# Editing a nanobody against a phage tail assembly chaperone

The target is a tail assembly chaperone from an unclassified Caudoviricetes phage, possibly a single domain of it.

Target sequence: MTMNKTTGQFETADGTVHEGIRIMLQDKLQLERTARIKKWDVQESPFTTTAFLVWHAAKREKITELSFEEFSDQIIDATMDTEGDDSDLAQS

Starting nanobody: EVQLVESGGGLVQAGESLRLSCAASGSSSFPIKMGWYRQPPGKQREGVAAIDWKGNTKYAESVKGRFAISKANAKNTVYLQMNSLRPEDTAVYYCKVSNLFGTYWGQGTQVTVSS

The site spans helical target residues, including K28, P46, F47, T50 and L53, strand residues D77 to T82, and loops near both ends of the chain. Nanobody numbering is sequential, and residues are the binder's unless marked as the target's. All structures and binding effects here, however plausible, are computed rather than measured.

Each mutant is built from and compared with the reference, the best design so far.

## 1. K54S and L100F

Q: K54 forms a salt bridge with target D77, while L100 rests on target L53 and M80. Do K54S and L100F weaken or strengthen the association?

A: They are predicted to weaken it greatly, and no reliable pose emerges. The lost charge or the bulkier ring could be responsible.

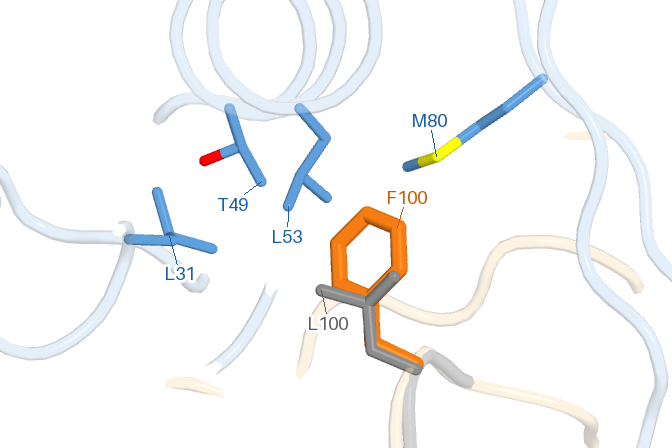
L100F laid onto the earlier pose near target L53 and M80, with the old side chain gray, the new one orange and target residues blue. The close-ups each come from a single predicted structure, whose polar contacts are dashed; the discussion ignores those that don't recur across predictions.

## 2. T57Y and K58W

Q: T57 pairs backbones with target S92, and K58 lies along target L89 to Q91. How do T57Y and K58W alter recognition?

A: Predicted recognition worsens, with no trustworthy pose. Two large rings may fit poorly against the target's tail.

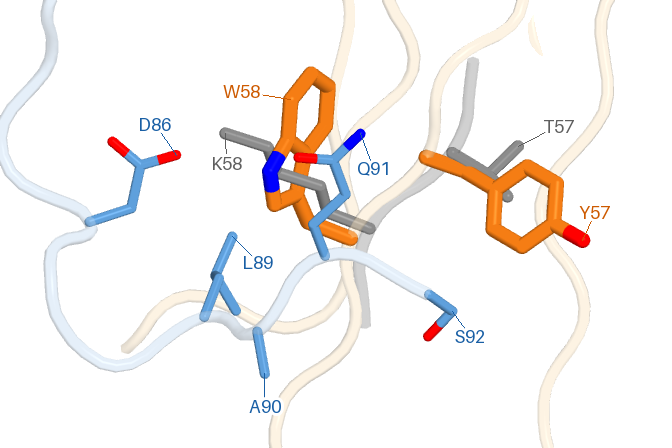
K58W and T57Y beside target L89 to S92.

## 3. W53Y and K54R

Q: W53 touches target P46, F47, T50 and T79 and hydrogen-bonds to target M80's backbone. K54 pairs with target D77. Do W53Y and K54R do anything to binding?

A: Yes, they strengthen predicted binding, and both enter the reference. Y53 keeps the hydrogen bond and contacts target F47, T50 and M80. R54 lies on target T79 without the salt bridge, and S27 gains a bond to target Q43. The smaller ring may sit better, but neither edit is isolated.

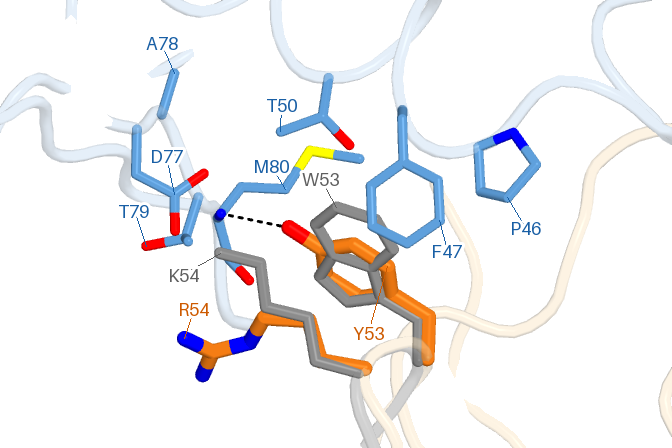
W53Y and K54R among target F47, T50, D77, T79 and M80.

## 4. F30S

Q: F30 nestles among target Q43, P46, T49 and M80. Is the F30S mutant worse at binding than the reference?

A: Yes, far worse by prediction, with no dependable pose. Serine probably cannot cover the largely nonpolar patch that the ring fills.

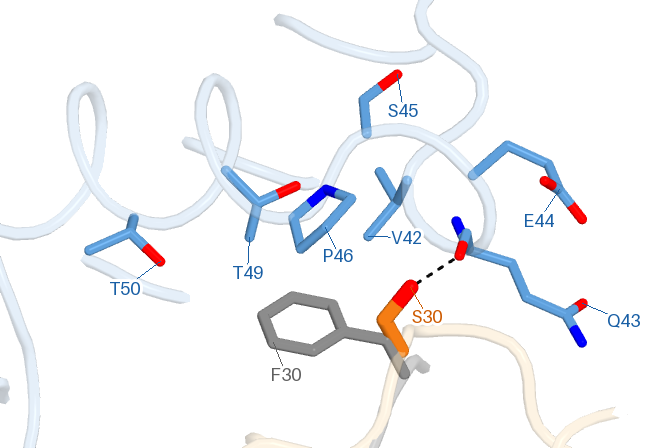
F30S near target Q43, P46 and T49.

## 5. Y53F and F101W

Q: Y53 hydrogen-bonds to target M80's backbone, and F101 grazes target M1. If the reference acquires Y53F and F101W, which way does binding move?

A: Downward, in the prediction. F53 loses the bond and only skims its neighbours, while W101 brushes target K28 and E32. R54 gains a salt bridge to target D77, but the missing hydroxyl plausibly matters more.

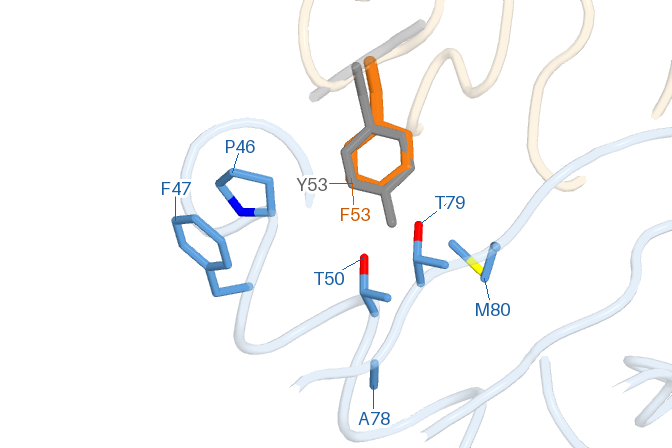
Y53F near target P46, T50, T79 and M80.

## 6. I32L, R54L and L100V

Q: I32 lies on target M80 to T82, R54 on target T79, and L100 on target L53 and M80. Do I32L, R54L and L100V weaken or strengthen the association?

A: They weaken the modelled association. L54 and V100 keep their predecessors' contacts, but L32 loses target D81, and Y53 and S98 lose packing. Small changes of shape may loosen neighbouring residues.

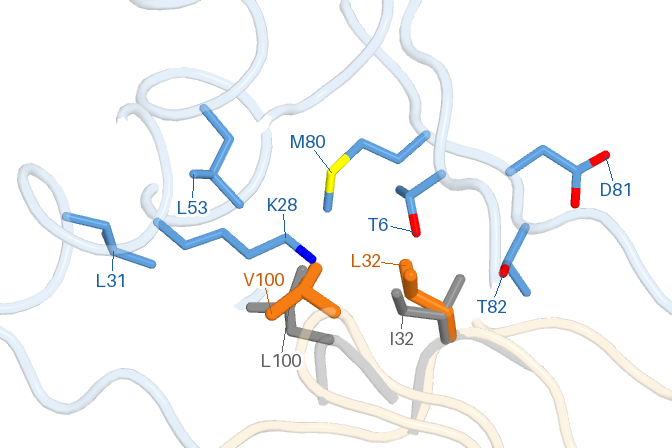
L100V and I32L near target L53 and M80 to T82.

## 7. F30R, R54P and L100Y

Q: F30 and L100 both contact target M80, and R54 touches target T79. How do F30R, R54P and L100Y alter recognition?

A: Predicted recognition worsens sharply, leaving no credible pose. A charge on a nonpolar patch, a constrained backbone and added bulk are all possible causes.

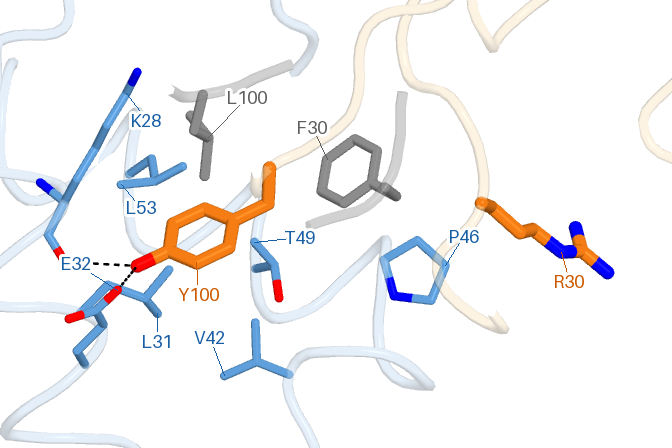
L100Y and F30R near target K28, P46, T49 and L53.

## 8. D52N, S98D and F101W

Q: D52 has no steady target contact, S98 touches target T82, and F101 grazes target M1. Do D52N, S98D and F101W do anything to binding?

A: Yes, they strengthen computed binding, and all are carried forward. D98 adds a hydrogen bond to target T82, W101 leans on target E32, and N52 still makes no steady contact. R54 now pairs with target D77. The new polar contacts may help, though credit cannot be divided.

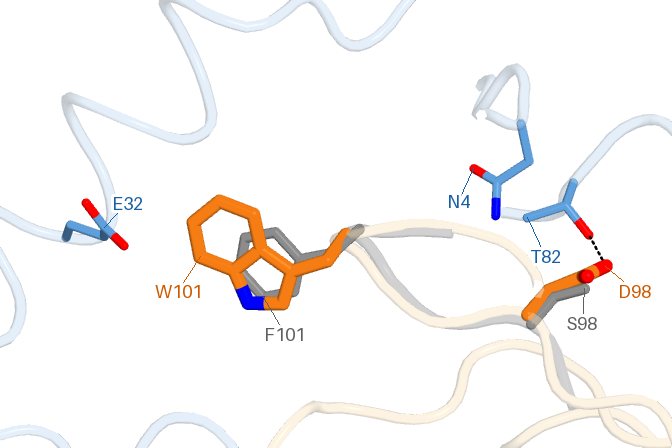
S98D and F101W near target E32 and T82.

## 9. D98N and W101S

Q: D98 hydrogen-bonds to target T82, and W101 rests on target E32. Is the mutant with D98N and W101S worse at binding?

A: Yes, it is predicted to be worse. N98 touches target T82 without the bond, and S101 has no steady partner. N99, G102 and T103 lose backbone bonds to target T2 and N4, suggesting that the whole CDR3 loop is unsettled.

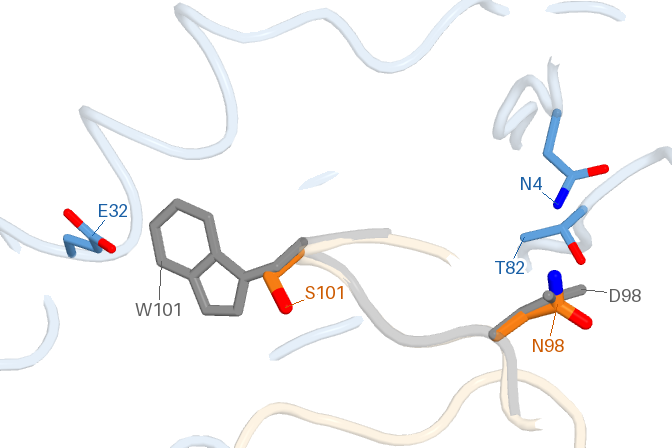
D98N and W101S near target N4, E32 and T82.

## 10. Y53W and T57N

Q: Y53 hydrogen-bonds to target M80, and T57 to target S92 through both backbone and side chain. If the reference acquires Y53W and T57N, which way does binding move?

A: Probably nowhere: the prediction is about flat, and the reference stands. W53 keeps its bond and spreads over target P46, F47, T50 and T79, while N57 retains only the backbone pairing. Gains and losses may cancel.

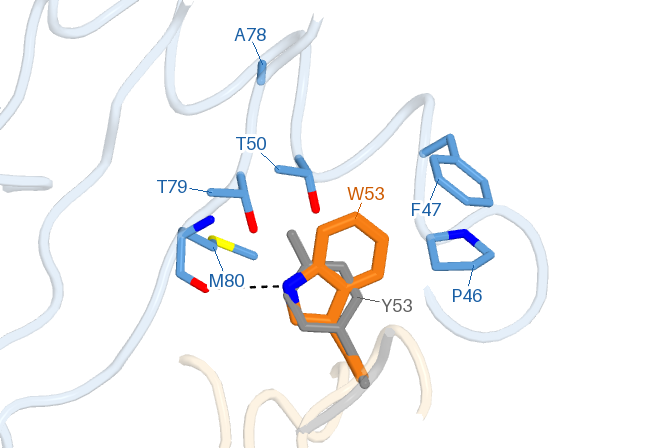
Y53W among target P46, F47, T50, T79 and M80.

## 11. Y59K and N99D

Q: Y59 touches target S92 and pairs backbones with target A90. N99's backbone bonds to target N4. Do Y59K and N99D weaken or strengthen the association?

A: They are predicted to strengthen it, and both are kept. Their own contacts are unchanged and do not explain the gain. Elsewhere, F30 reaches target V42 and Y53 hydrogen-bonds to target T50, while L100 leaves target M80.

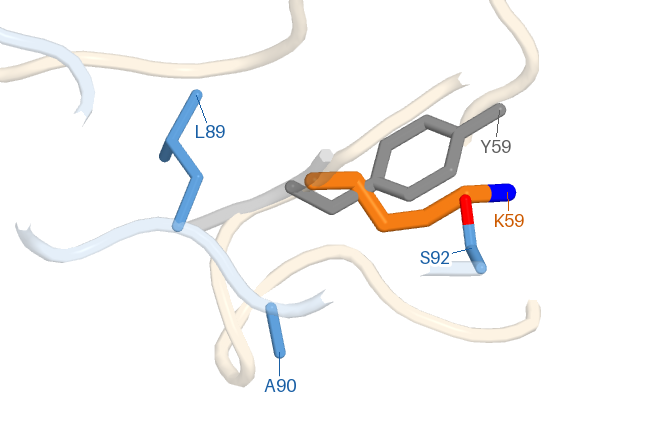
Y59K beside target L89, A90 and S92.

## 12. F30L, I32V and L100Y

Q: F30 covers target V42, P46, T49 and M80, I32 lies on target M80 to T82, and L100 meets target K28 and L53. How do F30L, I32V and L100Y alter recognition?

A: Modelled recognition becomes much worse, with no reliable pose. Shrinking two nonpolar side chains while enlarging a third probably spoils the fit.

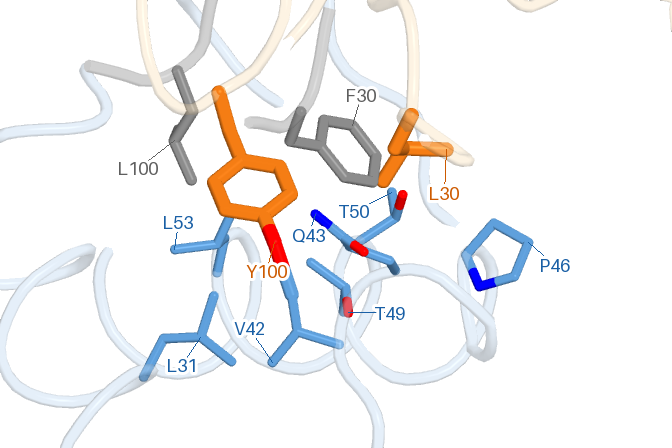
L100Y and F30L near target V42, P46, T49 and L53.

## 13. W101T

Q: W101 lies against target K28 and E32. Does W101T do anything to binding?

A: Yes, it strengthens predicted binding and joins the reference. T101 merely brushes target M1, and P31 gains contact with target Q43. A large ring is evidently unnecessary in the model, though the contacts do not fully explain the improvement. This hints that D98N caused the decline in mutant 9, but serine is not threonine.

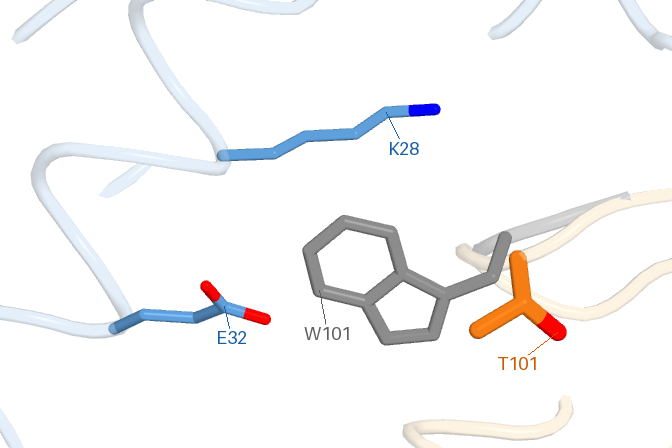
W101T near target K28 and E32.

## 14. R54P and Y104G

Q: R54 forms a salt bridge with target D77, and Y104 rests on target M1. Is the mutant with R54P and Y104G worse at binding?

A: Yes, the prediction is far worse. P54 touches target T79 but cannot form the bridge, and G104 scarcely reaches target M1. Y53's bond to target T50 and R45's bridge to target D85 also vanish, so the disruption appears to spread.

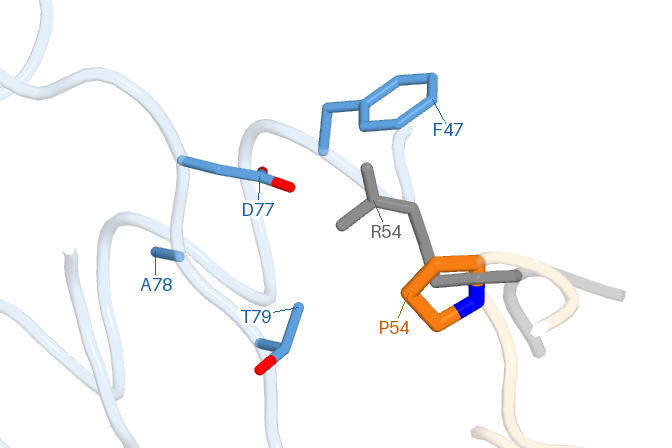
R54P near target D77 and T79.

## 15. K58N and D98K

Q: K58 runs along target L89 to Q91, and D98 hydrogen-bonds to target T82. If the reference acquires K58N and D98K, which way does binding move?

A: Steeply downward by prediction, with no convincing pose. Asparagine may be too short to pack along the tail, and lysine cannot accept a hydrogen bond as aspartate does.

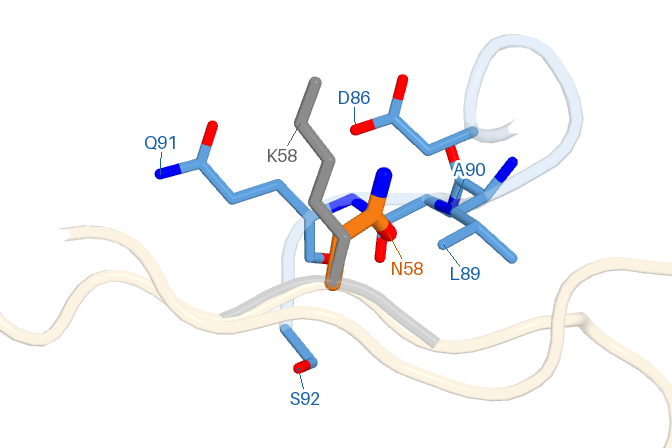
K58N laid onto the earlier pose beside target L89 to Q91.

## 16. L100D

Q: L100 contacts target L53 and bonds through its backbone to target K28. Does L100D weaken or strengthen the association?

A: It greatly weakens the predicted association, and no dependable pose remains. Placing a carboxylate against a nonpolar surface probably costs too much, even with a target lysine nearby.

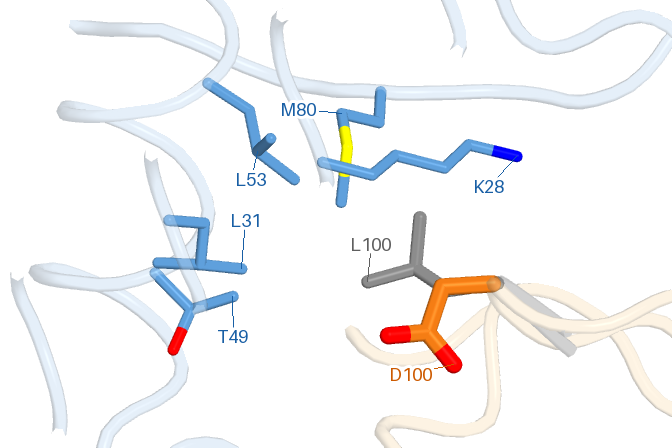
L100D laid onto the earlier pose near target K28, L31 and L53.

## What this target wants

Mutant 13 is the best overall, with a confidently modelled interface and predicted binding far better than the start. It carries D52N, W53Y, K54R, Y59K, S98D, N99D and F101T.

Final sequence: EVQLVESGGGLVQAGESLRLSCAASGSSSFPIKMGWYRQPPGKQREGVAAINYRGNTKKAESVKGRFAISKANAKNTVYLQMNSLRPEDTAVYYCKVDDLTGTYWGQGTQVTVSS

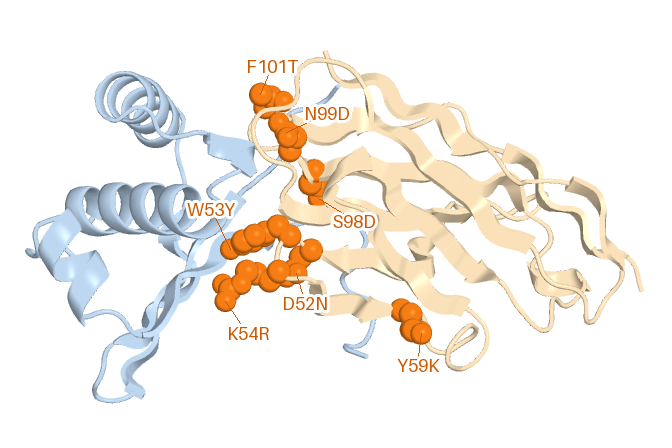
The final complex, with the target pale blue, the binder pale orange and side chains that differ from the start as orange spheres.

The predictions favor nonpolar contacts from F30 near target P46 and M80, I32 along the target strand, and L100 against target L53. Single edits argue against serine at 30 and aspartate at 100, and every mutant with a ring at 100 also fares badly. Position 53 suits an aromatic that can donate a hydrogen bond to target M80's backbone, and position 101 prefers threonine to tryptophan.

Around this core, the models favor R54 opposite target D77, D98 bonding to target T82, and K58 along the target's tail, although these are edited only in combinations. The unedited K33 and R45 pair with the acidic target residues D81, D85 and D86, while backbone bonds hold both ends of the target. Proline at 54, lysine at 98 and paired bulky rings at 57 and 58 appear only in poorer mutants and are best avoided.